Mutating a minibinder against ribosomal protein bS6

The target is small ribosomal subunit protein bS6 from Actinomycetota.

Target sequence: MRKYEVMVIIDSDVDERQVPALVEKHLETITKGGGTVDNNDLWGRRRLAYDINKKSEGIYAVLRITAEPAVVQEMDRLMGIDEAIVRTKVLRVEEPKKSKDKDKDSKESKAVKSED

Starting binder sequence: GEEEEEEEEAEEAMLESALNLIARLPSFLEAGGSERRARRIYRRRRRRLLRRGFPRVARIFRLMFYDLLDQAEAAQ

All structures and outcomes here are computed predictions, untested by experiment.

The first mutant is E12→W + I22→M + R43→Y. In the parent, binder E12 forms a salt bridge with target R46, I22 rests against target A49 and Y50, and R43 grazes target D116. The predicted interaction suffers, and the parent stays. W12 lies against target R46 without pairing its charge, M22 only brushes target A49, and Y43 has no lasting contact. The lost salt bridge and looser packing are both plausible causes.

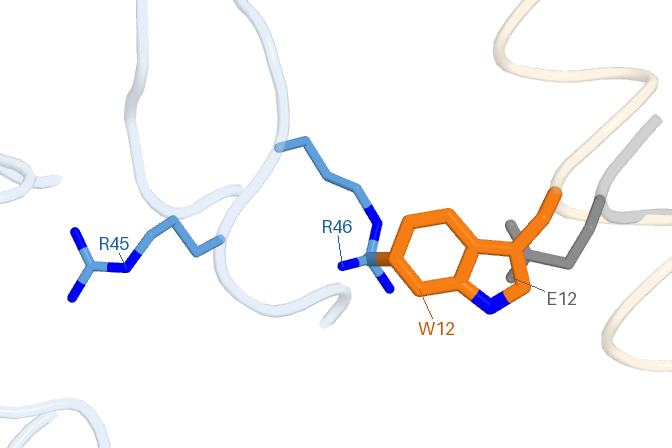
E12→W beside target R45 and R46, with the old side chain gray, the new one orange and target residues blue. Throughout, dashed lines are the polar contacts of just the one model drawn; some don't hold up in repeat predictions, and the text doesn't count them.

Next is L15→R + I22→V + L63→I. In helix 1, binder L15 touches target W43 and R46, and I22 meets the target's A49 and Y50 loop. In helix 3, L63 sits among target strand residues E5, V6, M7, V62, K89 and L91. When these mutations are applied, binding should weaken greatly, so they are dropped. R15 puts a positive charge beside target R46, V22 loses the loop, and I63 no longer reaches target V6 or V62. Binder E16 and N20 also let go of target R47. Repulsion and poorer packing probably combine.

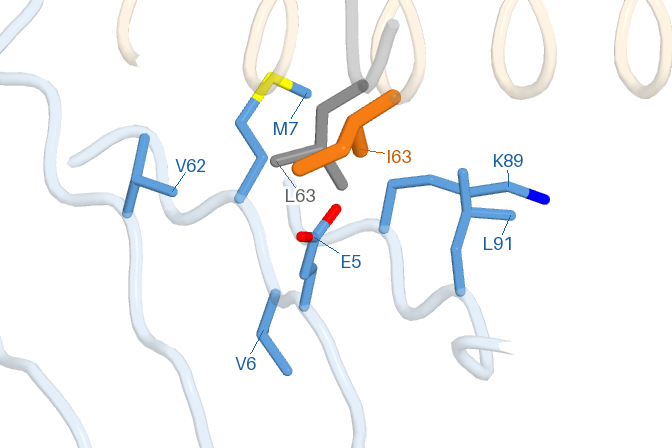
L63→I among target E5, V6, M7, V62, K89 and L91.

R56→M + R62→Q + D67→S changes charged residues along helix 3. Binder R56 pairs with target D41, R62 with target E5, and D67 with target R87 while also hydrogen bonding to target Y50. Under this mutant, interaction is predicted to be strongly disfavoured, and the parent stays. The binder cannot be placed reliably, so there are no new contacts to read. Removing several salt bridges together may be too costly, but no single mutation can be blamed.

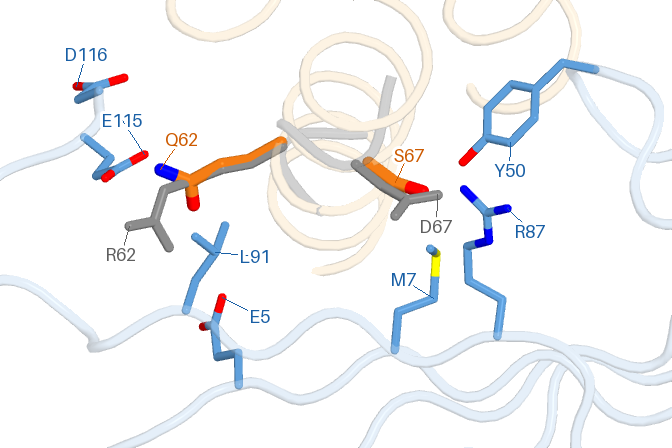
D67→S and R62→Q laid onto the parent's pose, near target E5, M7, Y50, R87 and L91.

In R56→H + Y66→R + D70→E, the old binder R56 lies against target D41 and W43, Y66 against target L91 and E115, and D70 pairs with target K89. The modelled interaction suffers badly, and the set is discarded. Again no dependable arrangement emerges. Histidine is shorter than arginine and mostly neutral, so it may pair poorly with target D41, and arginine may cover target L91 less well than a ring does.

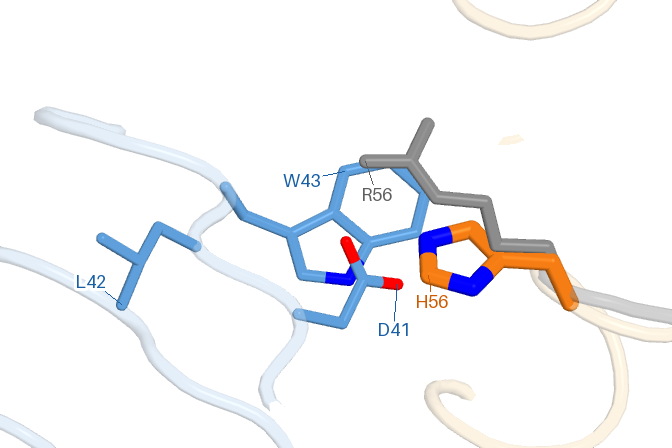
R56→H laid onto the parent's pose, near target D41, L42 and W43.

L15→F + E16→I + A23→G alters helix 1, where binder L15 meets target W43 and R46, E16 forms a salt bridge with target R47, and A23 touches target A49. With these applied, contact with the target is expected to strengthen, and this mutant becomes the parent. F15 keeps the leucine's partners, while I16 and G23 only skim theirs. Binder L19 gains contact with target L48, and R62 loses its hydrogen bond to the backbone of target R92. An aromatic ring may suit the flat tryptophan and arginine side chains, though the effect of F15 is not isolated.

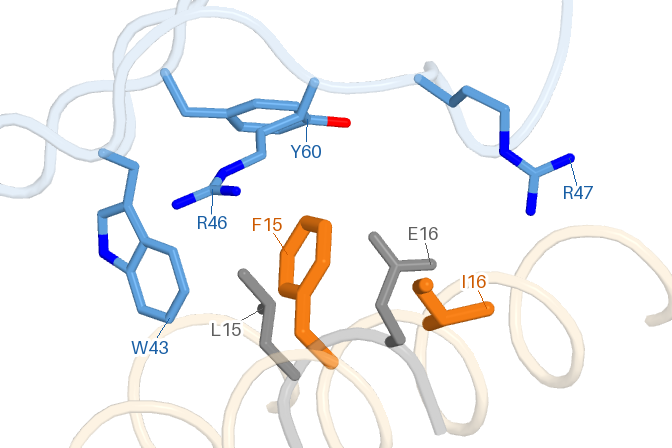
L15→F and E16→I with target W43, R46, R47 and Y60.

D67→N comes alone. Binder D67 lies against target M7, R87 and K89, with a salt bridge to R87 and a hydrogen bond to target Y50. Predicted binding is essentially unaffected, and the parent stays. N67 keeps the packing and hydrogen bond but not the salt bridge, and binder Q71 loses contact with target R87. The charge at position 67 therefore seems dispensable.

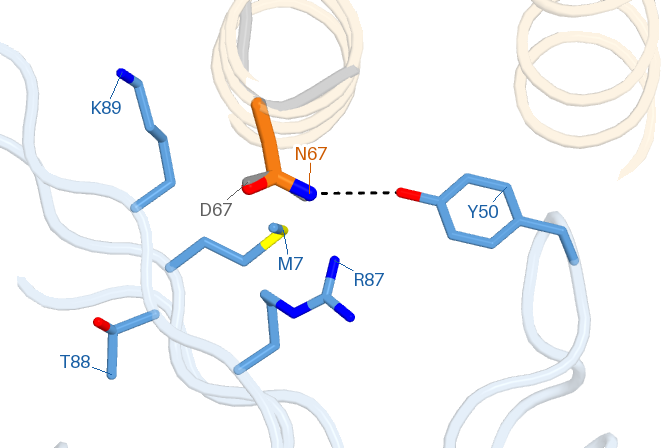
D67→N with target M7, Y50, R87 and K89.

L63→D replaces the binder leucine nestled among target V6, M7, V62 and L91, with target E5 and K89 alongside. The computed interaction suffers severely, and L63 is kept. The mutant finds no convincing position on the target. Burying a carboxylate in this largely nonpolar patch, next to target E5, probably costs both hydration and hydrophobic packing.

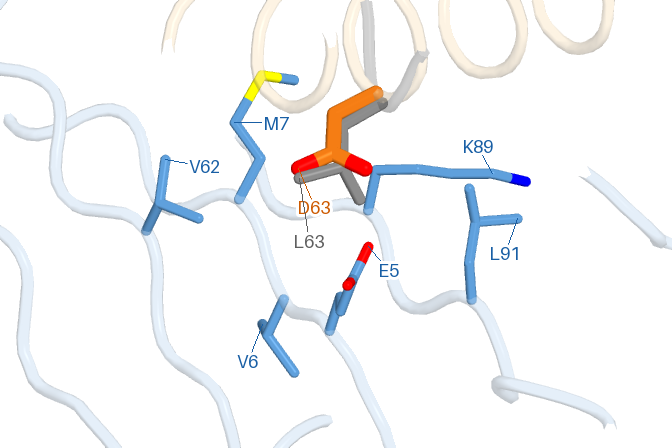
L63→D laid onto the parent's pose, among target E5, V6, M7, V62, K89 and L91.

D67→S now comes by itself, replacing the binder aspartate that touches target M7, Y50, R87 and K89. When it is applied, predicted binding strengthens, and S67 is carried forward. The serine hydrogen bonds to target R87 and touches K89, and the binder shifts. Binder E11 reaches target W43, F15 reaches target Y60, and L19 makes a backbone hydrogen bond with target Y50. The E12 salt bridge goes, as do L19's contacts with target R47 and A49. Since asparagine changes little, the smaller size of serine may be what lets the binder settle. This mutation alone is thus unlikely to explain the earlier result with R56→M + R62→Q.

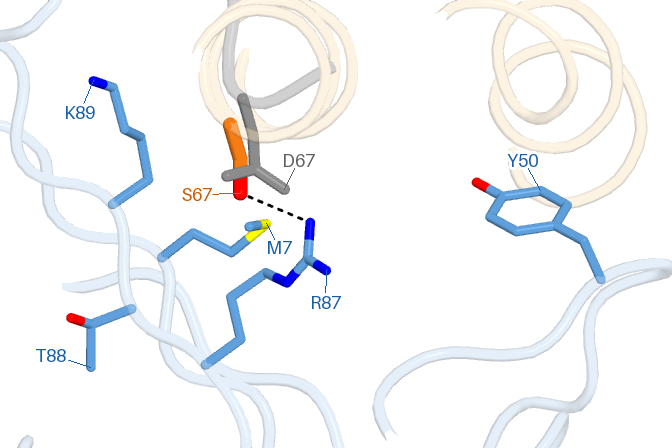
D67→S with target M7, Y50, R87 and K89.

Y42→H changes a binder residue in helix 2 with no sustained target contact. Under this mutant, interaction is predicted to be heavily disfavoured, so Y42 stays. H42 does not engage the target either, yet the binder moves. The newly gained contacts of E11, F15 and L19 vanish, while E12 pairs with target R46 again and L68 meets target Y50. These changes do not explain so large a drop. The tyrosine may support the binder's own fold.

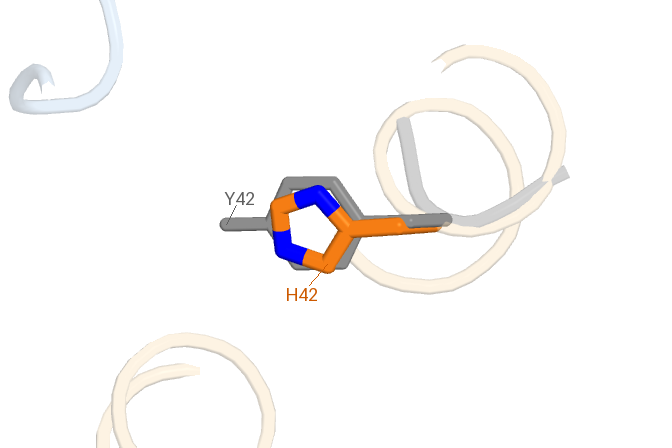
Y42→H with the parent laid onto the new pose, and no target residue near enough to draw.

Y66→N replaces a binder ring that lies against target L91, E115 and D116 and hydrogen bonds to the D116 backbone. The predicted interaction suffers, and Y66 is retained. N66 touches only target L91, and binder M64 loses target I52. Asparagine is probably too small to cover the strand and reach the target's tail as well.

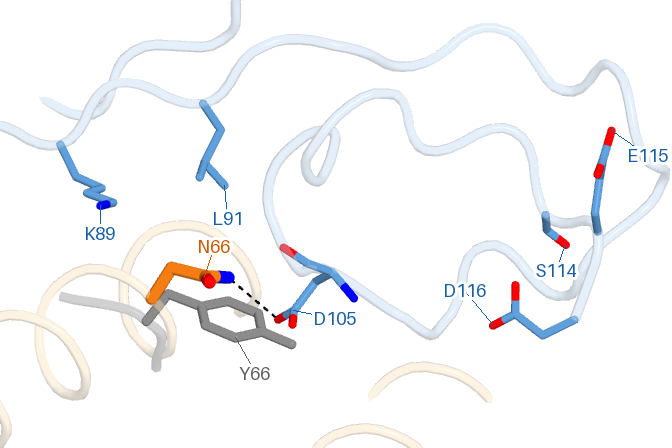
Y66→N with target K89, L91, E115 and D116.

The next mutant is F15→H + L68→F + D70→F. Binder F15 rests on target W43, R46 and Y60, L68 lightly contacts target Y50 and R87, and D70 pairs with target K89. With these mutations, binding is expected to weaken sharply, and none is kept. The placement is too uncertain to give contacts. A more polar ring at 15, added bulk at 68 and a lost charge pair at 70 could each contribute.

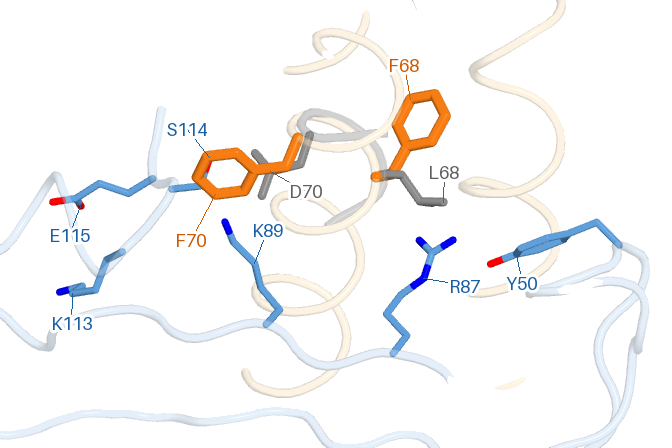
D70→F and L68→F laid onto the parent's pose, near target Y50, R87 and K89.

In E12→Q + F15→L + I60→L, the parent's E12 just reaches target R46, F15 spans target W43, R46 and Y60, and I60 sits against target M7, W43, Y60 and V62. Modelled interaction is strongly disfavoured, and the parent stays. Q12 and L60 keep their predecessors' partners, but L15 misses target Y60. Binder L19 trades target L48 and Y50 for A49, N20 loses its hydrogen bond to the target A49 backbone, and L68 gains target Y50. Helix 1 may be less well seated, but the contacts single out no cause.

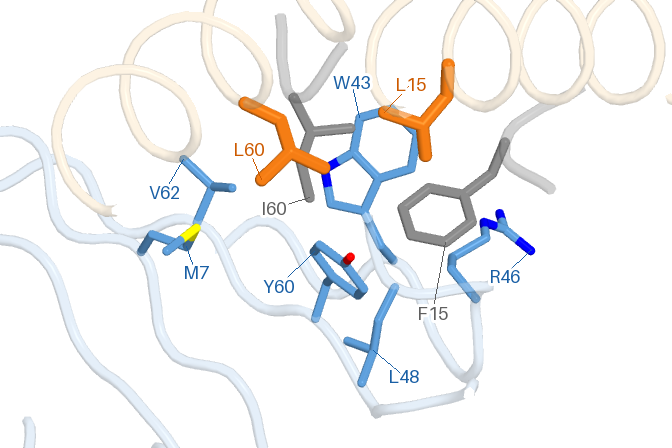
I60→L and F15→L with target M7, W43, R46, L48, Y60 and V62.

G23→M + R56→Y + Y66→E follows. Binder G23 grazes target Y50, R56 pairs with target D41 beside W43, and Y66 covers target L91, E115 and D116. The predicted interaction suffers greatly, and the set is dropped. No trustworthy complex results. Possible reasons are crowding at 23, the missing salt bridge at 56, and repulsion between E66 and the target's acidic end.

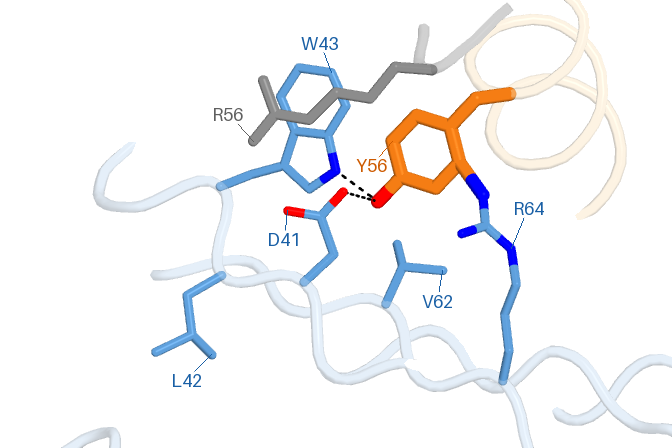
R56→Y with target D41, W43, V62 and R64.

F15→L + I60→V + D70→E shrinks the binder residues that share target W43 and Y60, and lengthens the acid paired with target K89. When it is applied, predicted binding persists about unchanged, and the parent stays. L15 and V60 both still touch target W43 and Y60, though V60 loses M7 and V62, and E70 keeps the salt bridge. The binder shifts, bringing I16 against target R47, L48 and A49, which may compensate. Binder L19 and N20 lose the same contacts as in the earlier F15→L mutant, so neither those losses nor L15 alone seems to account for that drop.

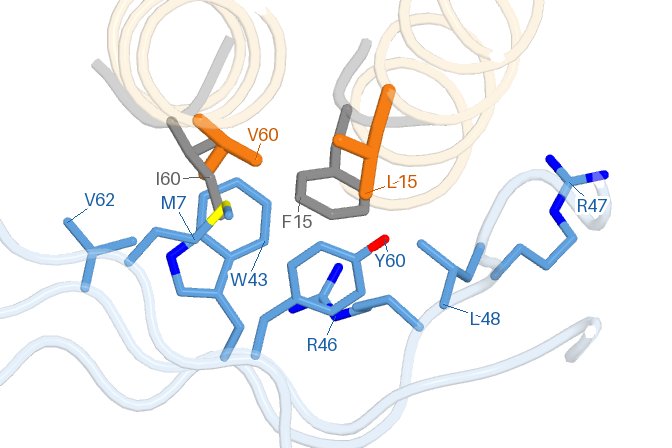
I60→V and F15→L with target M7, W43, R46, Y60 and V62.

In P26→H + I60→L + Q71→D, binder P26 starts without a stable target contact, I60 touches target M7, W43, Y60 and V62, and Q71 hydrogen bonds to target R87. Under this mutant, interaction is predicted to be favoured, and it becomes the parent. H26 leans on target Y50, L60 keeps the isoleucine's partners, and D71 hydrogen bonds to target Y50 and forms a salt bridge with R87. Binder E12 regains target R46, and L19 regains target R47 and A49, while the contacts that E11, F15 and L19 acquired with S67 go. The additions around target Y50 and R87 are a likely source of the gain, though no mutation is isolated.

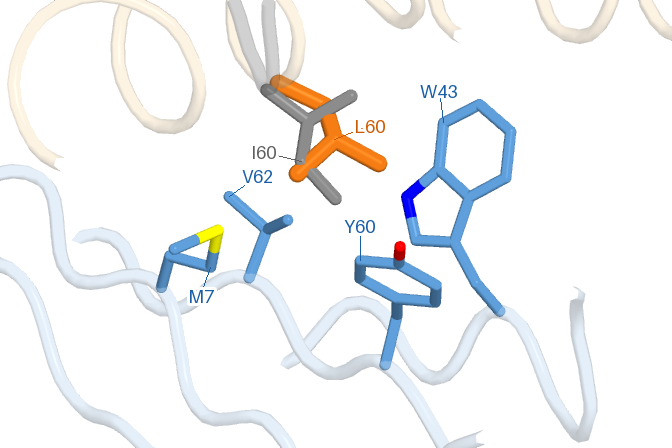
I60→L with target M7, W43, Y60 and V62.

L68→F enlarges a binder leucine that now rests against target Y50. The computed interaction suffers, and L68 stays. F68 still meets target Y50, but binder I22 no longer does. The larger ring may displace a useful neighbour without adding a new partner.

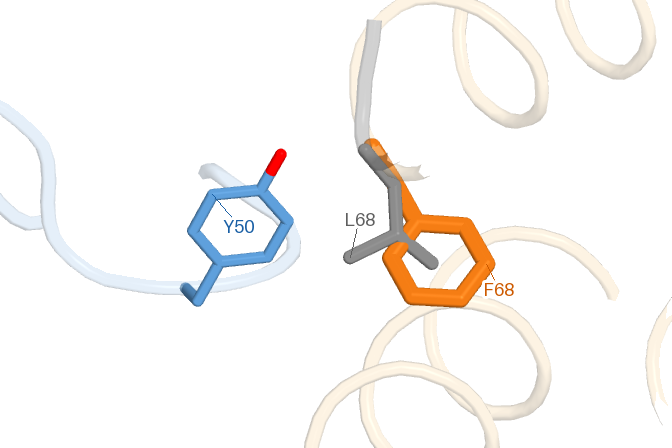
L68→F beside target Y50.

The best design overall carries L15→F + E16→I + A23→G + P26→H + I60→L + D67→S + Q71→D. It is predicted to bind far better than the start, with a confidently modelled interface.

Final binder sequence: GEEEEEEEEAEEAMFISALNLIGRLHSFLEAGGSERRARRIYRRRRRRLLRRGFPRVARLFRLMFYSLLDDAEAAQ

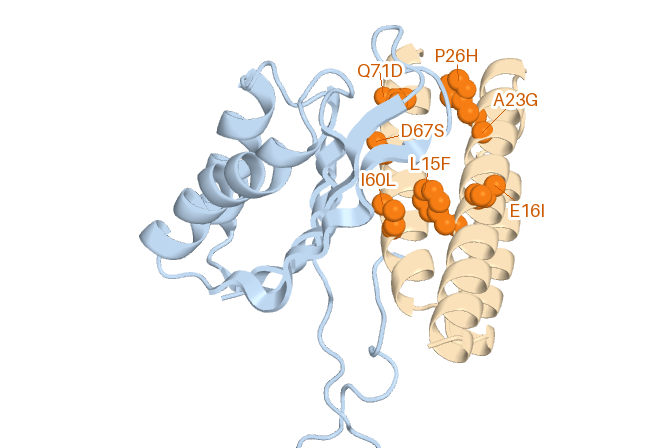
The whole final complex, with the target pale blue, the binder pale orange and side chains that differ from the start as orange spheres.

The predictions favour a binder that lays nonpolar side chains across the target's strands. That means leucine at binder position 63 against target V6, M7 and L91, an aliphatic residue at 60 against target W43 and Y60, and tyrosine at 66 over target L91. Phenylalanine at 15 suits target W43 and R46, with leucine tolerated in one setting. Binder L19, I22, H26 and L68 hold the target loop from L48 to Y50.

Around that core, the favoured design matches charges: binder E12 with target R46, R56 with target D41, R59 and R62 with target E5, D70 with target K89, and D71 with target R87. None of these pairs is tested alone. At binder position 67, a small serine does better than aspartate despite giving up a salt bridge. Single mutations argue against aspartate at 63, asparagine at 66, phenylalanine at 68 and histidine in place of Y42, even though that tyrosine lies outside the interface. Less certainly, the combined mutants argue against a positive or polar residue at 15 and against replacing binder I22 or R56.